The target was a bacterial GNAT family N-acetyltransferase.

Target sequence: MTTQKATPEFSVREISARETWPVRSVVLRPGQPLSACDYDIDSMPGAFHLGSFTGEQLLTIGSFYPDPHPDLTGSCQYRLRGMATLPDWQGRGLGFLLLDSALQRLTEQGCDLLWCNARVIAAGYYLKFGMQRSGPEFEIEGIGPHWLMFRQLS

Starting minibinder sequence: QYEETEVRIRFRRRALLGGQDADELVAALVRDGDEYWLVVFGYRRRGPDAPRRAVAVAVYVFATEAELLAKLRELQ

Predicted structure:
Amino acid sequence: MTTQKATPEFSVREISARETWPVRSVVLRPGQPLSACDYDIDSMPGAFHLGSFTGEQLLTIGSFYPDPHPDLTGSCQYRLRGMATLPDWQGRGLGFLLLDSALQRLTEQGCDLLWCNARVIAAGYYLKFGMQRSGPEFEIEGIGPHWLMFRQLS
Amino acid sequence: QYEETEVRIRFRRRALLGGQDADELVAALVRDGDEYWLVVFGYRRRGPDAPRRAVAVAVYVFATEAELLAKLRELQ
Repeated sequence: MTTQKATPEFSVREISARETWPVRSVVLRPGQPLSACDYDIDSMPGAFHLGSFTGEQLLTIGSFYPDPHPDLTGSCQYRLRGMATLPDWQGRGLGFLLLDSALQRLTEQGCDLLWCNARVIAAGYYLKFGMQRSGPEFEIEGIGPHWLMFRQLS
Repeated sequence: QYEETEVRIRFRRRALLGGQDADELVAALVRDGDEYWLVVFGYRRRGPDAPRRAVAVAVYVFATEAELLAKLRELQ
């Protein structure tokens, strides 16, 4: 396989929930032990987790859960949570690569909607990915203002 | 049977972890059931007063503690 000299080769693959913990730890739960990244919903039937890699280095993660939202319409809805990229690798499209892989997988299994609660400061990222806002801005105590954001998959 | 031990890895030179420069490597040695996990975090500090910043993560999973320790020795 041949890559451009100036651009690292990136790949996306399914990873276990446990494999997300190191990136969850340094980006989402800094200063806490790896076990603090053990989310109860990770074992939910139908849940899956993706990682973006260069070689064996894990750079970006995202977790996807079957979770219908009451304000959205769709017969098979997935929720995105725990999207995180290592700081020195942010802004390089690694998250889009991961999300494209997730959309392909969800579309192939007949799911029709992906949604997330996006922090307002990150909404531009999801808008560029093709997600839309739904409803009003809302506050999550201790975290800040958010939008419900979604993308139809079919 | 979850167990976690943190070990600071020392180098003679700046470390490369998957092609990323790091000033310090820290390893978490994790046993969870029959699996032995070696998680290596690479950190960089832009100055003596700057907070360290995670720049690399590598995960290695082994069937035995001996394999994990061999990999840890290789990194030192």

All structures and effects on binding described here came from prediction, and none was measured in a laboratory.

Against the starting design, which served as the template, the Trp37Tyr mutant lost on predicted affinity. Binder Trp37, on strand 4, had packed against Arg18 and Glu19 of a target helix, whereas the mutant could not be placed confidently. Tyrosine is also aromatic, but its smaller ring probably covered those long side chains less well.

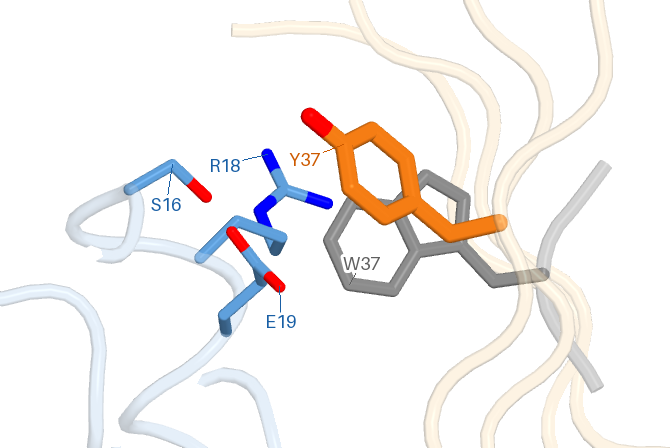
Trp37Tyr beside target Ser16, Arg18 and Glu19, with the old side chain in gray, the new one in orange and target residues in blue. Throughout, dashed lines are the polar contacts of just the one model drawn; the description keeps to bonds found in a majority of the models.

Ala54Gln yielded a binder expected to grip the target less firmly than the template. The methyl group of Ala54, on binder strand 5, had rested on target Val26. No reliable complex emerged with glutamine, suggesting that a long polar side chain suited this close hydrophobic contact poorly.

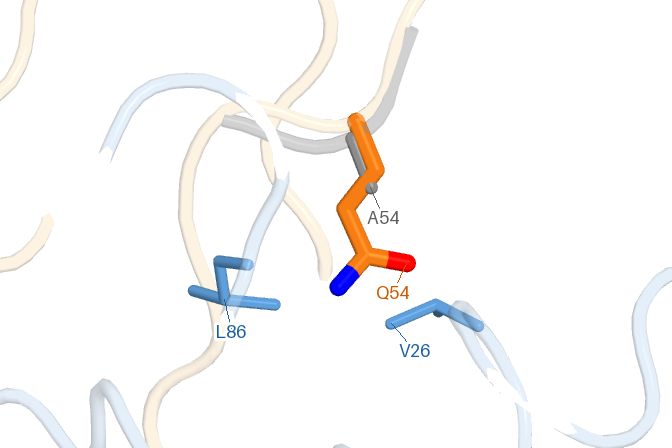
Ala54Gln laid onto the template's pose, near target Val26 and Leu86.

Ala28Val came out far ahead of the template in the prediction. Alanine on binder strand 3 had only grazed target Leu34, while valine packed against it. Elsewhere, binder Tyr60 gained packing and a hydrogen bond with target Glu56, and binder Val57 lost a hydrogen bond to the backbone of target Gln57. Valine probably filled a small hydrophobic gap, and its branched shape also suits a β-strand. This mutant became the template.

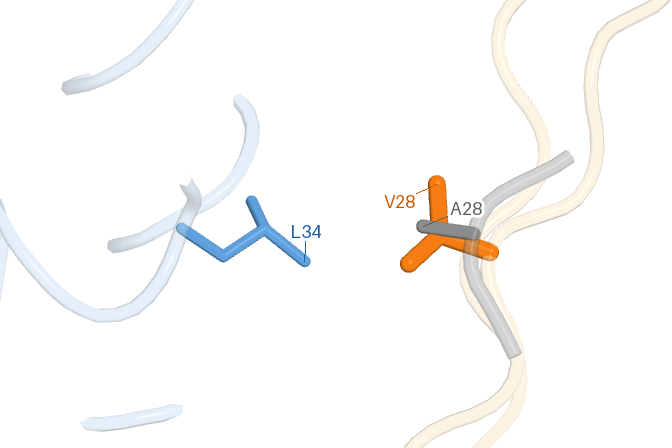
Ala28Val next to target Leu34.

The Tyr2Leu mutant showed much poorer predicted binding. Tyr2, on the binder's first strand, had packed against target Trp21 and Ser35, and with leucine the docking became uncertain. Hydrophobicity alone was apparently no replacement for a flat ring with a polar edge.

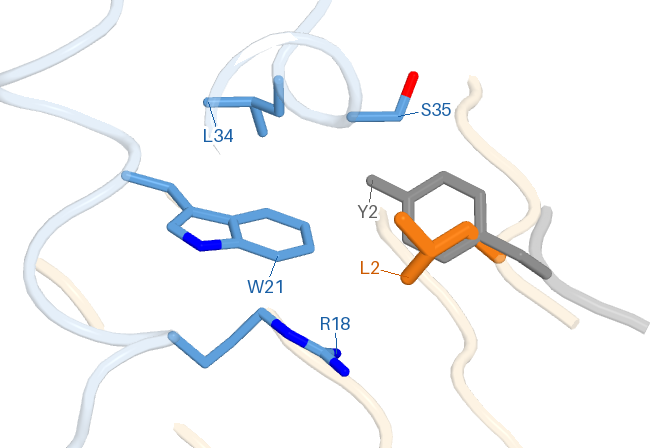
Tyr2Leu near target Arg18, Trp21, Leu34 and Ser35.

The binder carrying Ala63Asp underperformed the template in modelled binding. Position 63 lay in a binder loop and made no lasting contact with the target as either residue, so the contacts did not explain the loss.

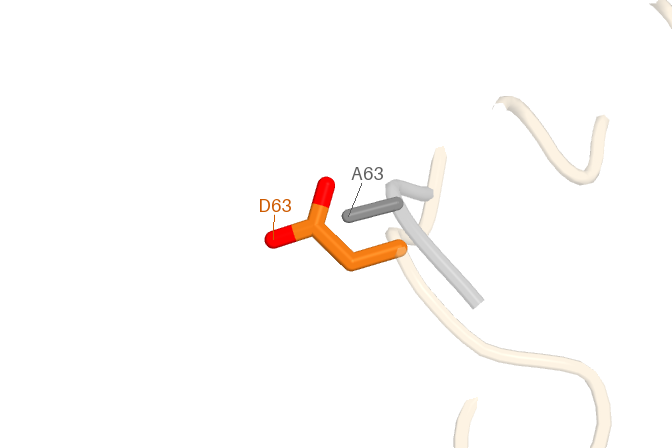
Ala63Asp, with no target residue close enough to be drawn.

Against the template, the Tyr2Trp mutant lost heavily on predicted affinity. Tyrosine had lain against target Trp21 and Ser35; tryptophan kept Trp21 but exchanged Ser35 for Arg18. Aromatic character was therefore not sufficient, and the larger ring may have been too bulky to sit as tyrosine did.

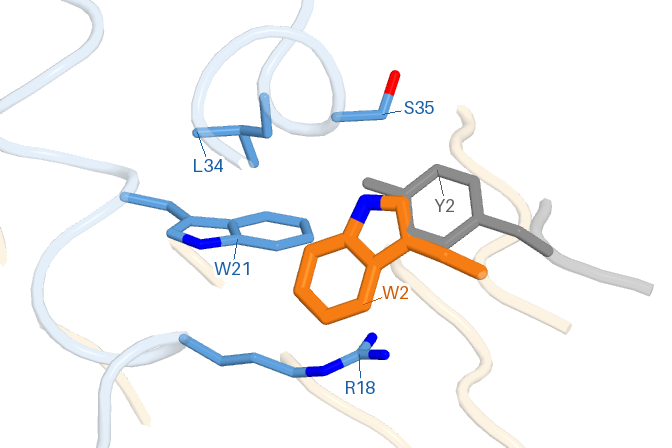
Tyr2Trp among target Arg18, Trp21, Leu34 and Ser35.

Glu35Lys gave a binder predicted to hold the target far less firmly. In the template, Glu35 on binder strand 4 formed a salt bridge with target Arg18. The mutant had no dependable docked position. Reversing the charge presumably turned an attraction to the arginine into a repulsion.

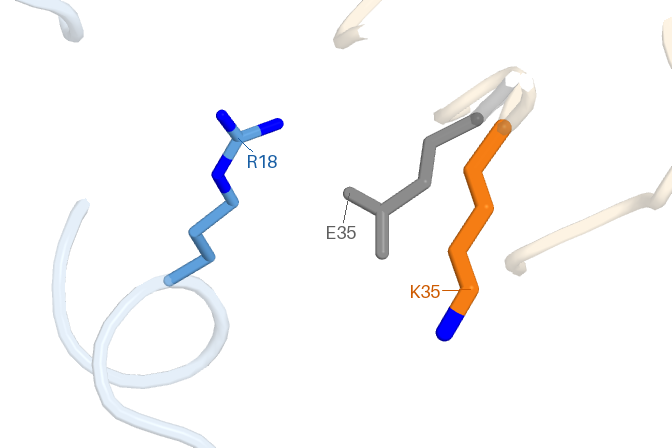
Glu35Lys laid onto the template's pose, beside target Arg18.

Leu29Gln fell far behind the template in computed binding. Leu29, on binder strand 3, had no persistent contact with the target, yet the mutant could not be docked with confidence. The contacts offered no explanation, although replacing a hydrophobic strand residue with a polar one can weaken a binder's own fold.

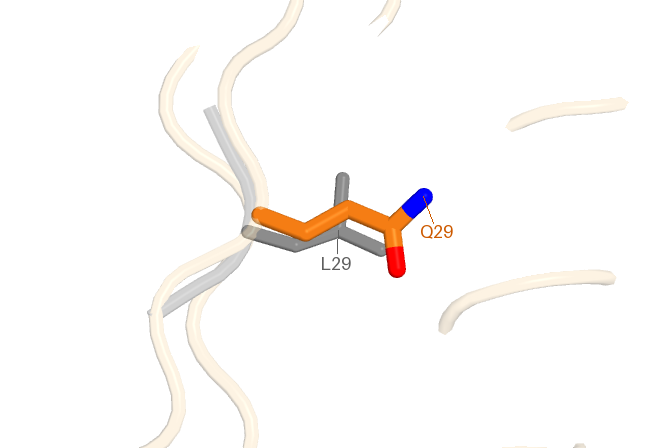
Leu29Gln, with no target residue within drawing range.

The Val57Trp mutant showed much weaker modelled binding. Val57, on binder strand 5, had packed against target Pro22, Val23 and Leu86, and its backbone was hydrogen-bonded to that of target Leu58. Tryptophan left the arrangement of the complex in doubt. A site enclosed so closely around valine probably had no room for an indole ring.

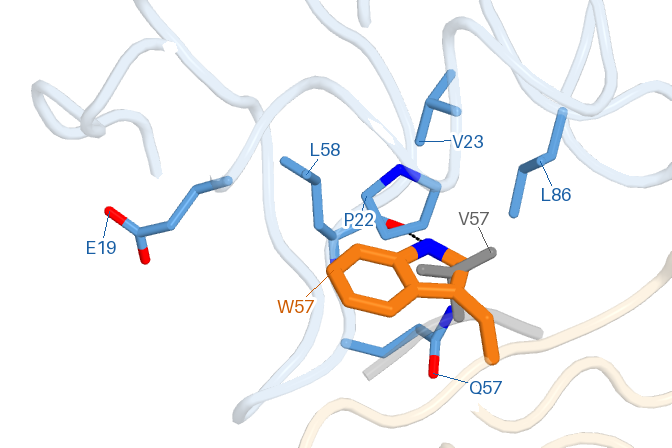
Val57Trp among target Glu19, Pro22, Val23, Gln57, Leu58 and Leu86.

With Val39Phe, the binder outperformed the template in predicted binding. Valine on binder strand 4 had packed against target Pro22 and Leu34; phenylalanine kept these and also reached Arg18 and Trp21. Binder Val57 gained packing with target Leu58, as did binder Val59 with target Glu19, while packing was lost between binder Tyr2 and target Ser35 and between binder Val55 and target Asp88. The ring seemed to occupy space along the target helix that valine had left empty. This mutant became the template, carrying Ala28Val with it.

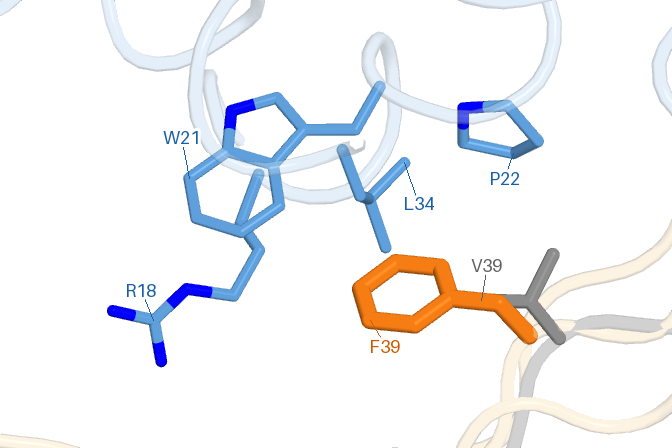
Val39Phe beside target Arg18, Trp21, Pro22 and Leu34.

Against this template, the Trp37Lys mutant lost by a wide margin on computed affinity. The packing of binder Trp37 on target Arg18 and Glu19 gave way to an uncertain complex. Lysine could in principle pair with the glutamate, but it lacks a broad flat face and would bring positive charge close to the arginine.

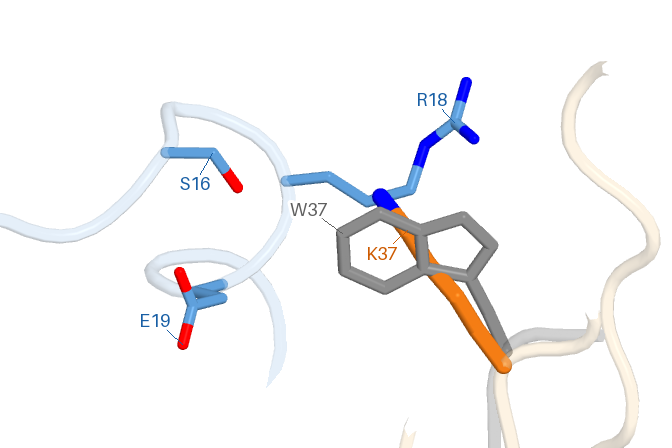
Trp37Lys laid onto the template's pose, near target Ser16, Arg18 and Glu19.

Trp37Arg yielded a binder expected to grip far less firmly than the template. Again, no trustworthy placement replaced the tryptophan's contacts with target Arg18 and Glu19. Taken together, the three substitutions suggested that this position needed a large, uncharged aromatic surface, with a smaller ring costing less than a positive side chain.

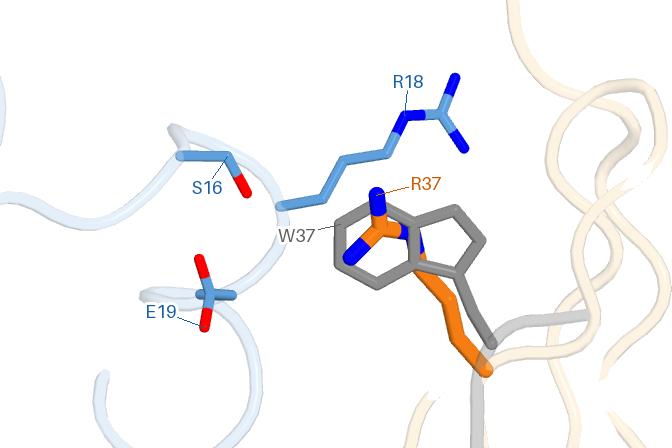
Trp37Arg near target Ser16, Arg18 and Glu19.

Gly19Pro came out about level with the template in the prediction and was not kept. Glycine in this binder loop had just brushed target Gln57, whereas proline packed against target Pro8, Thr54 and Trp89. Added contact thus brought no clear benefit, perhaps because the rigid ring also restricted the loop's shape.

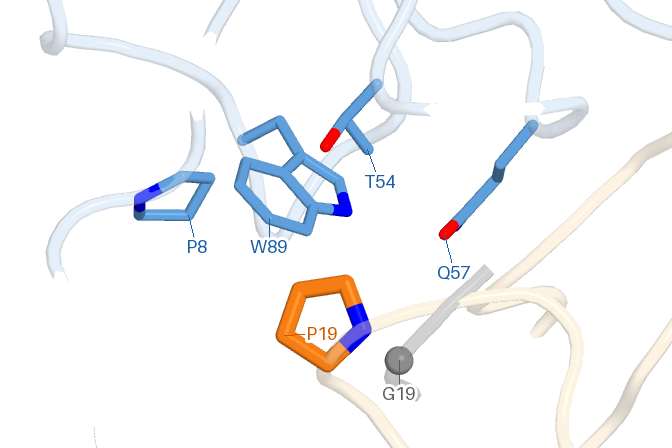
Gly19Pro with target Pro8, Thr54, Gln57 and Trp89.

The Ala54Lys mutant showed poorer predicted binding. Where alanine had packed on target Val26, lysine only skimmed Ser25 and Val26. Binder Phe41 gained packing with target Ser25 and Leu34, and binder Arg46 formed a salt bridge with target Asp88. However, binder Val57 lost its packing on target Pro22 and Leu58, along with the backbone hydrogen bond to Leu58. As with glutamine, a long side chain at position 54 seemed to keep strand 5 from seating properly.

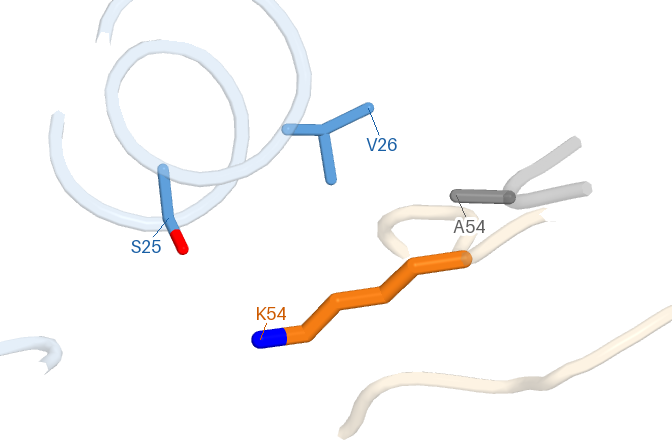
Ala54Lys beside target Ser25 and Val26.

The binder carrying Gln20His roughly matched the template in modelled binding. Glutamine on binder strand 3 had lightly touched target Gln57 and Trp89, while histidine packed against Trp89. Contact between rings is often favorable, but here it made no evident difference, and the template was retained.

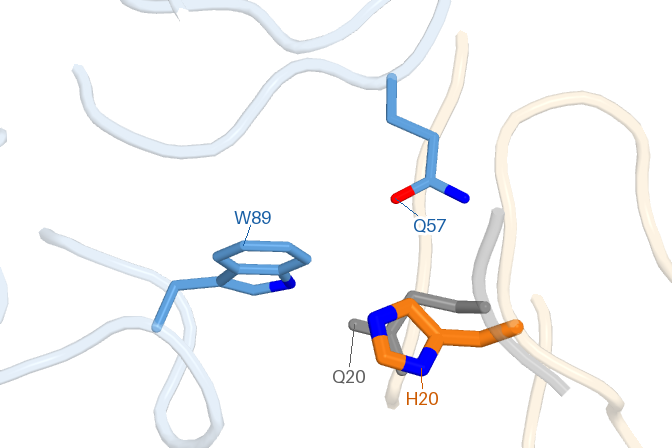
Gln20His near target Gln57 and Trp89.

Against the template, the Tyr2His mutant about tied on predicted affinity and was not adopted. By this stage binder Tyr2 packed only on target Trp21, and histidine made glancing contact with Trp21 and Asp38. A modest ring with a polar edge may have been enough, which would fit the losses with leucine and tryptophan. Those substitutions, though, were made before Val39Phe, when Tyr2 also reached target Ser35, so the comparison was imperfect.

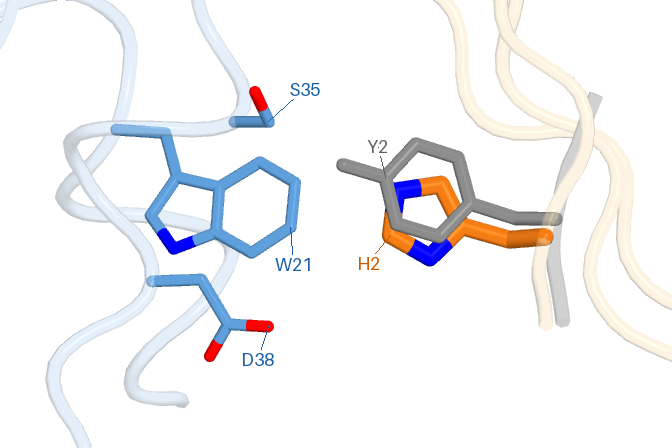
Tyr2His with target Trp21, Ser35 and Asp38.

Gly18Gln gave a binder predicted to hold the target about as firmly as the template did. In this binder loop, glutamine packed against target Gln57, which glycine had scarcely reached, and binder Phe41 gained packing on target Ser25. Meanwhile, binder Val57 lost its packing and backbone hydrogen bond with target Leu58, and binder Tyr60 lost its hydrogen bond to target Glu56. The gains and losses may have cancelled, and the template stayed unchanged.

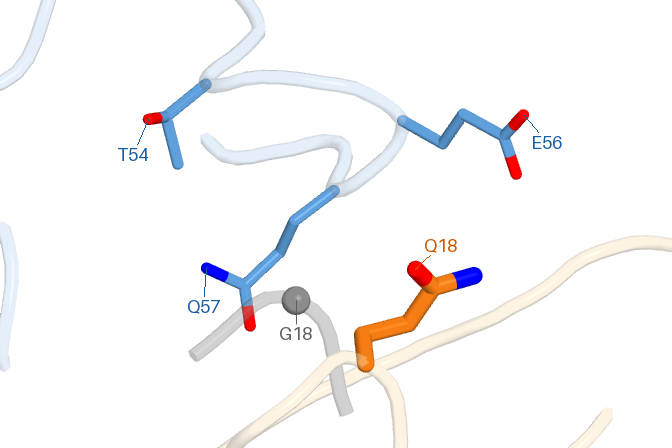
Gly18Gln near target Thr54, Glu56 and Gln57.

Phe41Tyr came out ahead of the template in computed binding. On binder strand 4, both rings packed against target Pro22 and Val26. Binder Glu4 gained packing on target Leu34 and binder Val57 on target Val23, while binder Val28 no longer packed on target Leu34, nor Val57 on target Leu58. The added hydroxyl had no identified hydrogen-bond partner on the target, so the contacts did not clearly account for the gain; a small shift in seating may have contributed. This mutant became the template.

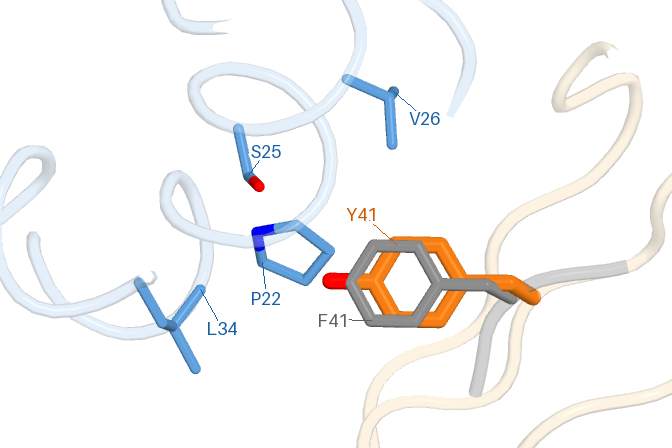
Phe41Tyr beside target Pro22, Ser25, Val26 and Leu34.

The Val57Tyr mutant showed far poorer predicted binding. Binder Val57 had nestled against target Pro22, Val23 and Leu86 while its backbone paired with target Leu58, and tyrosine produced no convincing complex. As with tryptophan, an aromatic ring was probably too large for the site.

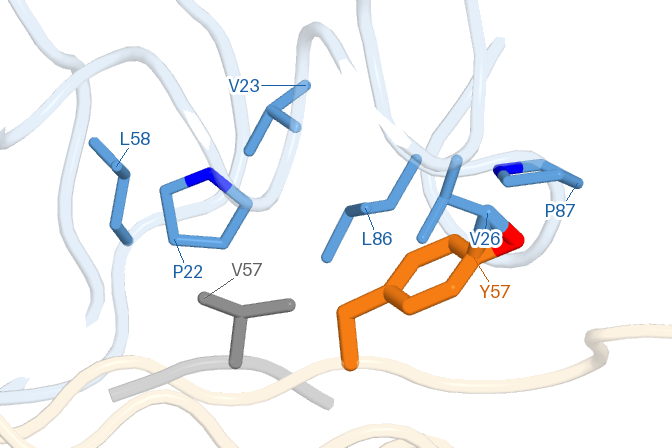
Val57Tyr among target Pro22, Val23, Val26, Leu58, Leu86 and Pro87.

The best design overall carried Ala28Val, Val39Phe and Phe41Tyr. It was predicted to bind far better than the starting design, and its interface was modelled with confidence.

Final sequence: QYEETEVRIRFRRRALLGGQDADELVAVLVRDGDEYWLFVYGYRRRGPDAPRRAVAVAVYVFATEAELLAKLRELQ

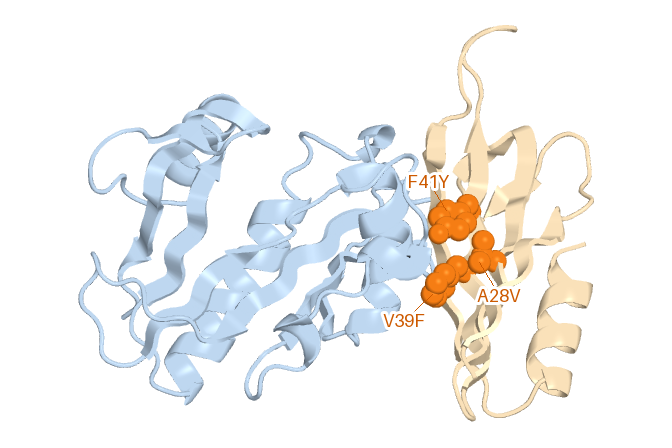
The final complex, with the target in pale blue, the binder in pale orange and the side chains that differ from the start as orange spheres.

For this target, the predictions favored a binder sheet that covered the helix bearing Arg18, Glu19, Trp21, Pro22 and Val26 with aromatic side chains. On strand 4, that meant tryptophan at 37, phenylalanine at 39 and tyrosine at 41. Binder position 2, beside target Trp21, took tyrosine or histidine. Valine was preferred to alanine at binder position 28, although its packing on target Leu34 did not persist in the final model.

On strand 5 the predictions favored small hydrophobic residues: Ala54 against target Val26, and Val57 against target Pro22, Val23 and Leu86, with its backbone bonded to target Leu58. They also favored keeping acidic binder residues near target Arg18, as the Glu35 substitution suggested. In the final model, salt bridges joined binder Asp32 to target Arg18 and binder Arg53 to target Asp88, and binder Tyr60 hydrogen-bonded to target Glu56, although none of these binder positions was varied.

The predictions argued against positive charge at binder positions 35 and 37, a smaller ring at 37, long side chains at 54, aromatic rings at 57, and leucine or tryptophan at 2. Extra contact from binder positions 18 to 20 brought no clear predicted gain, while Leu29 and Ala63 were better left alone despite making no steady contact with the target.